The binder covers a mostly helical surface of a STAS domain-containing protein from Marinilabiliaceae, where hydrophobic patches lie among polar and positively charged side chains.

Target sequence: MDTAFSVDVKHDKNQSKILISGELIINHICKIRESILDAVDFSNNLDIRITNPSSLDVTFIQLMSSVKKSFENKGKECTIEGMFSEEIHGLISNAGFNNLFKL

The starting design is an 83-residue minibinder: MSKKEEFVAKFLDVWLDYYKFSGDDSTETATQMKKSLKIAMKKYGVTKEEFLEIIEKMKKEAKDEPEKKFLEKMEEYVKEVFD

Predicted complex (target, then binder):
Amino acid sequence: MDTAFSVDVKHDKNQSKILISGELIINHICKIRESILDAVDFSNNLDIRITNPSSLDVTFIQLMSSVKKSFENKGKECTIEGMFSEEIHGLISNAGFNNLFKL
Amino acid sequence: MSKKEEFVAKFLDVWLDYYKFSGDDSTETATQMKKSLKIAMKKYGVTKEEFLEIIEKMKKEAKDEPEKKFLEKMEEYVKEVFD
């Protein structure tokens, strides 16, 4: 079965890393959220990298904000970065999330 | 019809998780919610009346107080966005 998105998790000594790709949209947002929550361990800082998104909407942006805030509430850091098209950069700005993603 | 209802429910569920998880009631978060709401309603062609009807239905089905308070907040935001 082909999947519309991918969530890959790697854990190092003091850092968790998540690679997210694919169709990052409302149609899959519940499963993306579940994949992240099943994989995270709030004992470590988190680095999220969005790689090769084929599509991305505002629900994914908000989900990333939710993950980041939950780590910060536990005294941990969550860094989120990606290489985004001009269209996706515009969406992030229009939704008011300019400070969410590491440049 | 059911596709619009499904969309609104999923959109609200993502924000409900944020609200329950963080308790963040800041002006910045409120602005982000309102801007995200405007973008989503425009993209999917959901009117003010349609969104409010779905919120009312969800309020009747809400299982706990945090969900009810969140839905009341979203109702307020929808009214502000359509000013």

Binder helix 1 runs from target I26 past R33 and Q62 to K69 and S70, while helix 2 lies against target L91, N94, A95 and the loop at G96 and F97. All structures and effects on binding described here are computed, not measured. Each variant is made from, and compared with, the best design so far, called the template. Substitutions always refer to the binder.

## Variant 1: F7N/K10I

F7N/K10I comes out ahead of the starting design in the prediction. Both positions lie in helix 1 and touch target I26 before and after the change, and binder F11 gains a contact with target V58. Isoleucine plausibly makes a better partner for the hydrophobic I26 than a charged lysine, although the substitutions cannot be credited separately. Both enter the template.

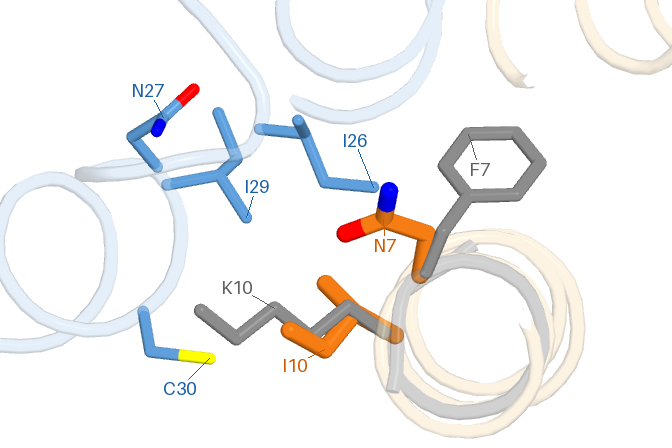
F7N and K10I near target I26, I29 and C30, with old side chains in gray, new ones in orange and target residues in blue. In every panel, a dashed line is a polar contact in that particular model; some don't hold up in repeat predictions, and the text doesn't count them.

## Variant 2: Y44W

Y44W ranks about level with the template. At this helix 2 position, tryptophan rests against target I26 just as tyrosine does. The larger ring finds no new partner, and Y44 stays.

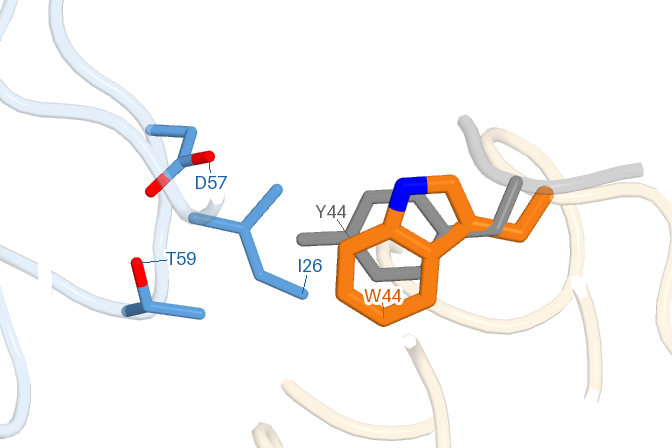
Y44W with target I26, D57 and T59.

## Variant 3: F11Y/I39K

F11Y/I39K is predicted to bind far worse, and the model cannot place it reliably on the target. In the template, F11 of helix 1 touches target V58, while I39 of helix 2 nestles among target V58, L91, N94 and A95. Adding a hydroxyl or a charge to this largely nonpolar region could be costly, since either would have to give up contact with water.

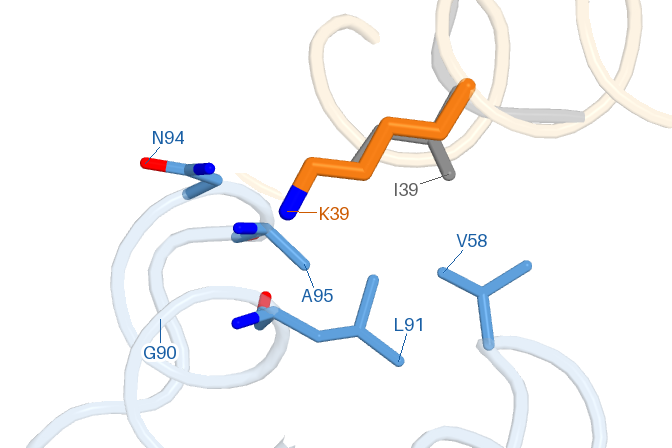
I39K laid onto the template's pose, with target V58, L91, N94 and A95.

## Variant 4: D24T/Q32E

D24T/Q32E scores far below the template and has no dependable binding position. The binder's loop residue D24 only grazes target K69, whereas Q32 in helix 2 hydrogen-bonds to the backbone of target G96 and lies against G96 and F97. Glutamate has glutamine's shape but carries a charge and lacks its hydrogen-bond donor. That makes Q32E the likelier cause, though it is not tested alone.

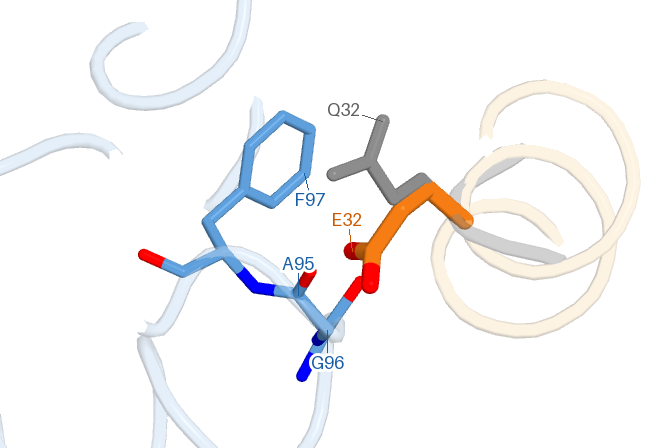
Q32E laid onto the template's pose, with target A95, G96 and F97.

## Variant 5: D17H/F21V/S22N

The prediction is essentially unchanged for D17H/F21V/S22N, all in helix 1. H17 touches target R33 but gives up the aspartate's salt bridge. V21 keeps the contact with target S70, and N22 keeps that with target K69 while adding a hydrogen bond to target N73. Gains and losses may cancel, or each may be small. The template is retained.

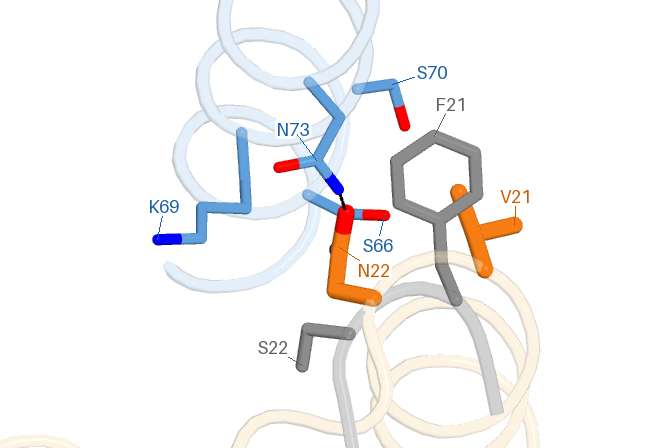
F21V and S22N with target S66, K69, S70 and N73.

## Variant 6: I10P/F21Y/Q32R

I10P/F21Y/Q32R is expected to be a much weaker binder. P10 touches target C30 in place of I26, and the binder loses both F11's contact with target V58 and D13's salt bridge to target R33. R32 preserves the glutamine's contacts, and Y21 still meets target S70.

New hydrogen bonds, from binder V14, Y21 and Y44 to target S66, N73 and D57 respectively, do not rescue the variant. Proline lacks the backbone NH that a helix needs and may distort helix 1, but the other substitutions could contribute.

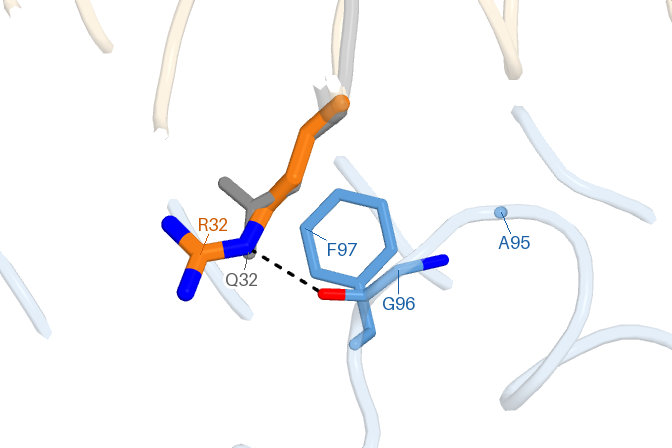
Q32R with target A95, G96 and F97.

## Variant 7: V14T/Y18T/Q32I

V14T/Y18T/Q32I ranks far lower, with no trustworthy model of the complex. In the template's helix 1, V14 sits among target I29, Q62 and L63, and Y18 covers target S65, S66 and K69. The substitutions put a hydroxyl into a partly hydrophobic site at 14, shorten the side chain at 18 and remove the amide that bonds to target G96 at 32. Their effects cannot be separated here.

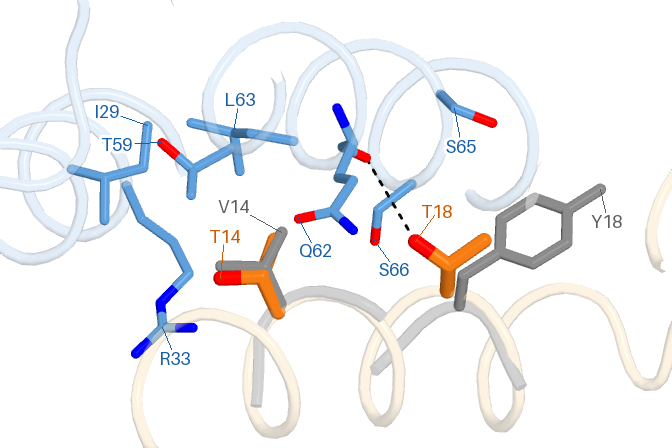
V14T and Y18T with target I29, Q62, L63, S65 and S66.

## Variant 8: Y18T/I39K

Y18T/I39K comes out far behind in the prediction, and its position on the target is uncertain. It removes the ring lying along target S65, S66 and K69 and introduces a charge beside target V58 and L91. Each substitution has already appeared in a variant that ranks far lower, so this pairing does not tell them apart.

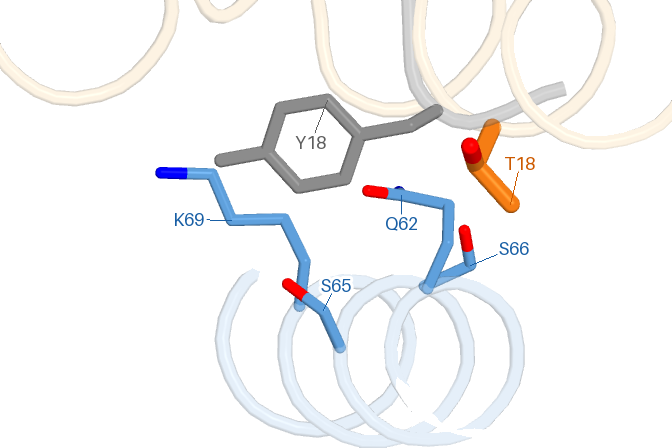
Y18T laid onto the template's pose, with target Q62, S65, S66 and K69.

## Variant 9: E50H

E50H is predicted to bind better. Position 50 lies in helix 3, and neither glutamate nor histidine makes a lasting contact with the target. Elsewhere, binder Y44 gains a hydrogen bond to target D57. The effect may be indirect, but the contacts do not establish its cause. H50 is carried forward.

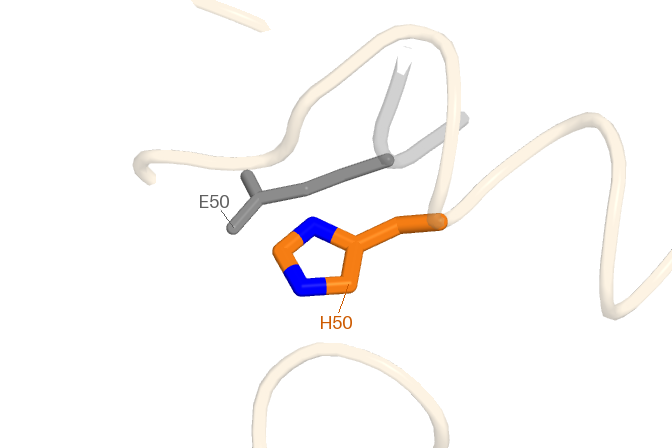
E50H, with no target residue close enough to be drawn.

## Variant 10: I10F/D17E/Y44G

I10F/D17E/Y44G scores far below the new template, and no convincing complex emerges. In the template, I10 touches target I26 and C30, D17 pairs with target R33, and Y44 meets target I26 and D57. Glycine removes the side chain at 44 and tends to loosen a helix, while phenylalanine may crowd position 10. Disturbing both of these partners of I26 is a plausible cause.

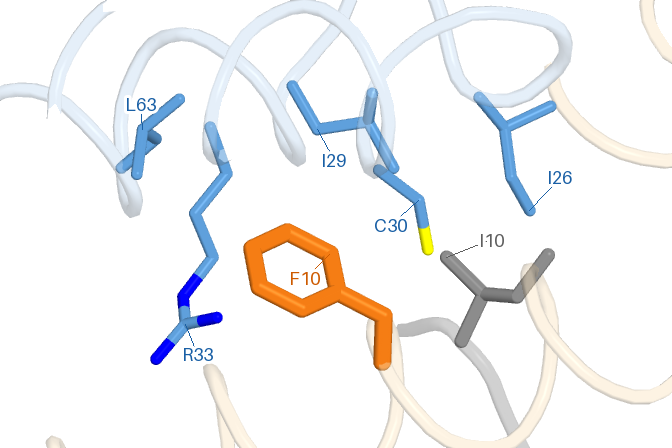
I10F with target I26, I29, C30 and R33.

## Variant 11: W15D/I39F

W15D/I39F is expected to be a far weaker binder and cannot be positioned with confidence. W15 in helix 1 normally lies against target Q62 and F97, and aspartate replaces that broad ring with a small charged group. Phenylalanine keeps position 39 hydrophobic but may be too bulky for the space by target V58 and L91. Either change could account for the result.

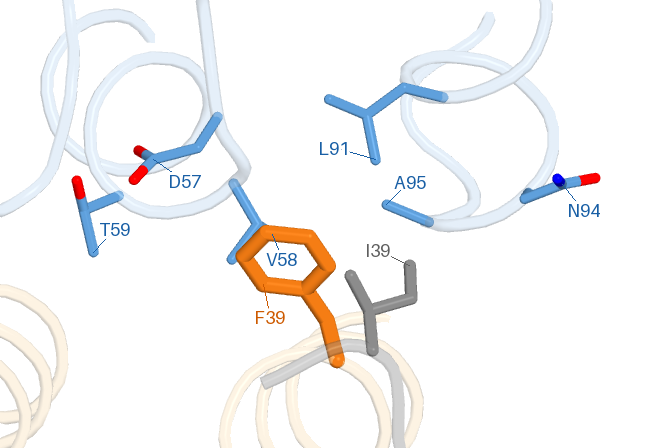
I39F laid onto the template's pose, with target V58, L91, N94 and A95.

## Variant 12: I10L

I10L ranks lower than the template. Leucine still reaches target I26 but loses target C30, and binder D13 loses its salt bridge to target R33. The two side chains are isomers that branch at different carbons, so this single change suggests that shape matters here as well as hydrophobicity. I10 stays.

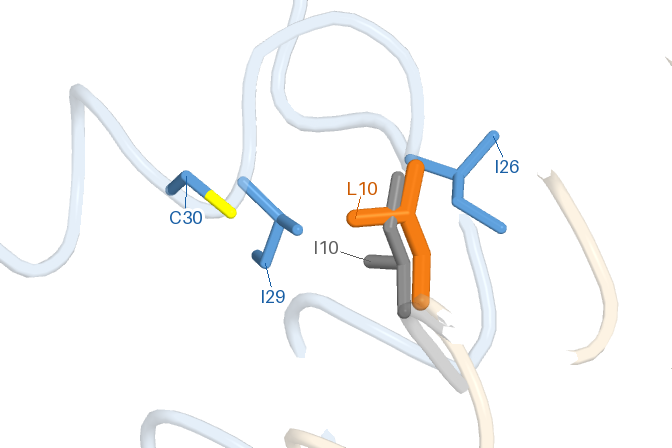
I10L with target I26, I29 and C30.

## Variant 13: D17E

D17E scores about the same as the template. The longer acid keeps the salt bridge to target R33 and also lies against that residue, while binder V14 loses touch with target L63. The flexible arginine apparently accommodates either length, and D17 is retained.

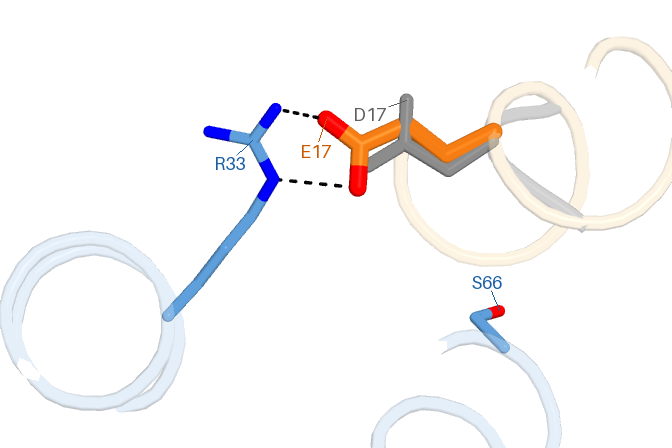
D17E with target R33 and S66.

## Variant 14: D13A/D17P/F21L

D13A/D17P/F21L is predicted to bind worse. Both helix 1 salt bridges to target R33 disappear, and L21 only brushes target S70 and N73, where F21 makes a side-chain contact and a backbone hydrogen bond. Binder Y18 also loses target Q62 and S65, and binder S22 loses target K69, although F11 gains Q62. The missing charges, a proline-distorted helix or both could explain the decline.

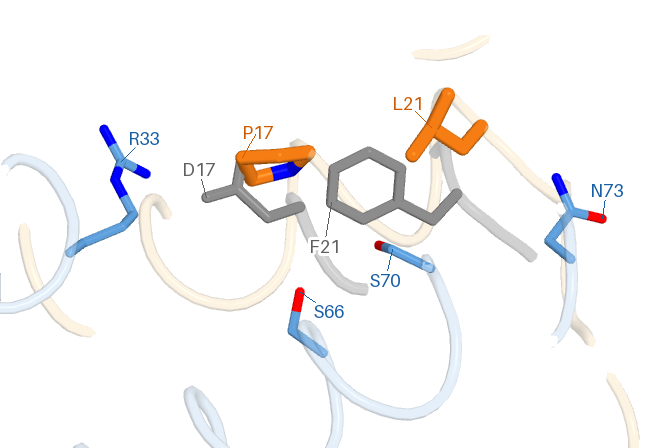
D17P and F21L with target R33, S66, S70 and N73.

## Variant 15: I39A

I39A comes out far behind in the prediction. Isoleucine reaches target V58, L91, N94 and A95, whereas alanine makes only a glancing contact with V58. Because this is the sole substitution, it is direct evidence that the modelled interface depends on position 39. Together with the lysine and phenylalanine variants, it suggests a site suited to a medium-sized aliphatic side chain.

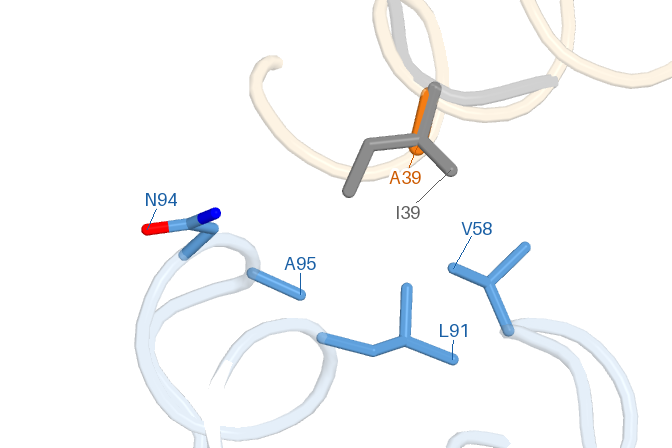
I39A with target V58, L91, N94 and A95.

## Variant 16: Y18T/F21H/S36T

Y18T/F21H/S36T is expected to be a stronger binder. T18 keeps the contacts with target S65, S66 and K69 and hydrogen-bonds to the backbone of target Q62. H21 retains target S70 and the backbone hydrogen bond to N73, and also reaches S66 and K69. In helix 2, T36 settles against target V58 and A95, which serine only skims.

Smaller polar side chains may suit the serine-rich stretch of the target, and threonine's extra methyl may fill space at 36, but no substitution is isolated. All three enter the template. Y18T is evidently acceptable in this setting, which shifts suspicion to its companions in variants 7 and 8.

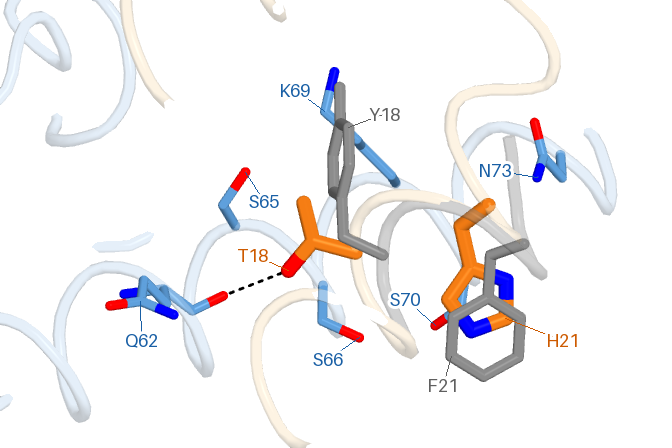
Y18T and F21H with target Q62, S65, S66, K69, S70 and N73.

## Variant 17: D17E/Q32K

D17E/Q32K ranks far lower than the updated template. K32 still lies against target G96 and F97 but loses the hydrogen bond to the G96 backbone. E17 slips to a marginal contact with target R33, and binder T18 loses target S65. Since D17E alone makes little difference in the previous template, Q32K is the more likely cause.

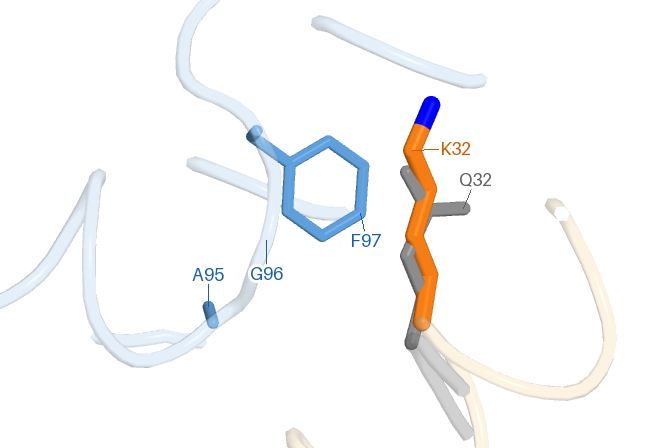
Q32K with target A95, G96 and F97.

## The final design

The best design is variant 16, which carries F7N/K10I/Y18T/F21H/S36T/E50H. It ranks far above the starting design, and its interface is predicted with confidence.

Final sequence: MSKKEENVAIFLDVWLDTYKHSGDDSTETATQMKKTLKIAMKKYGVTKEHFLEIIEKMKKEAKDEPEKKFLEKMEEYVKEVFD

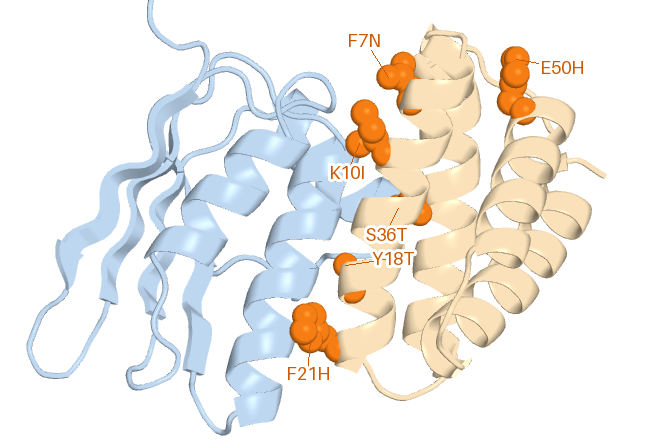
The whole final complex, with the target in pale blue, the binder in pale orange and the side chains that differ from the start as orange spheres.

## What the target asks of a binder

The predictions favor close-fitting hydrophobic side chains at two sites. Binder I39 fills the patch formed by target V58, L91, N94 and A95, with T36 alongside. At target I26, binder position 10 does better with isoleucine than with leucine, and Y44 adds a ring contact and a hydrogen bond to target D57. Between these sites, binder F11, V14 and W15 surround target Q62 and appear worth keeping, though they are changed only in combinations.

The favored polar contacts include binder Q32 at the backbone of target G96. Every variant replacing it ranks far lower, even one whose arginine keeps the hydrogen bond, but all carry other substitutions. Binder T18 and H21 suit the target helix from Q62 to N73 in the best model. Acids at binder 13 and 17 complement target R33, with some latitude at 17.

The predictions argue against shrinking I39 and, less directly, against adding charge or bulk there, reducing W15 or Y44 to a small residue, or placing proline in helix 1.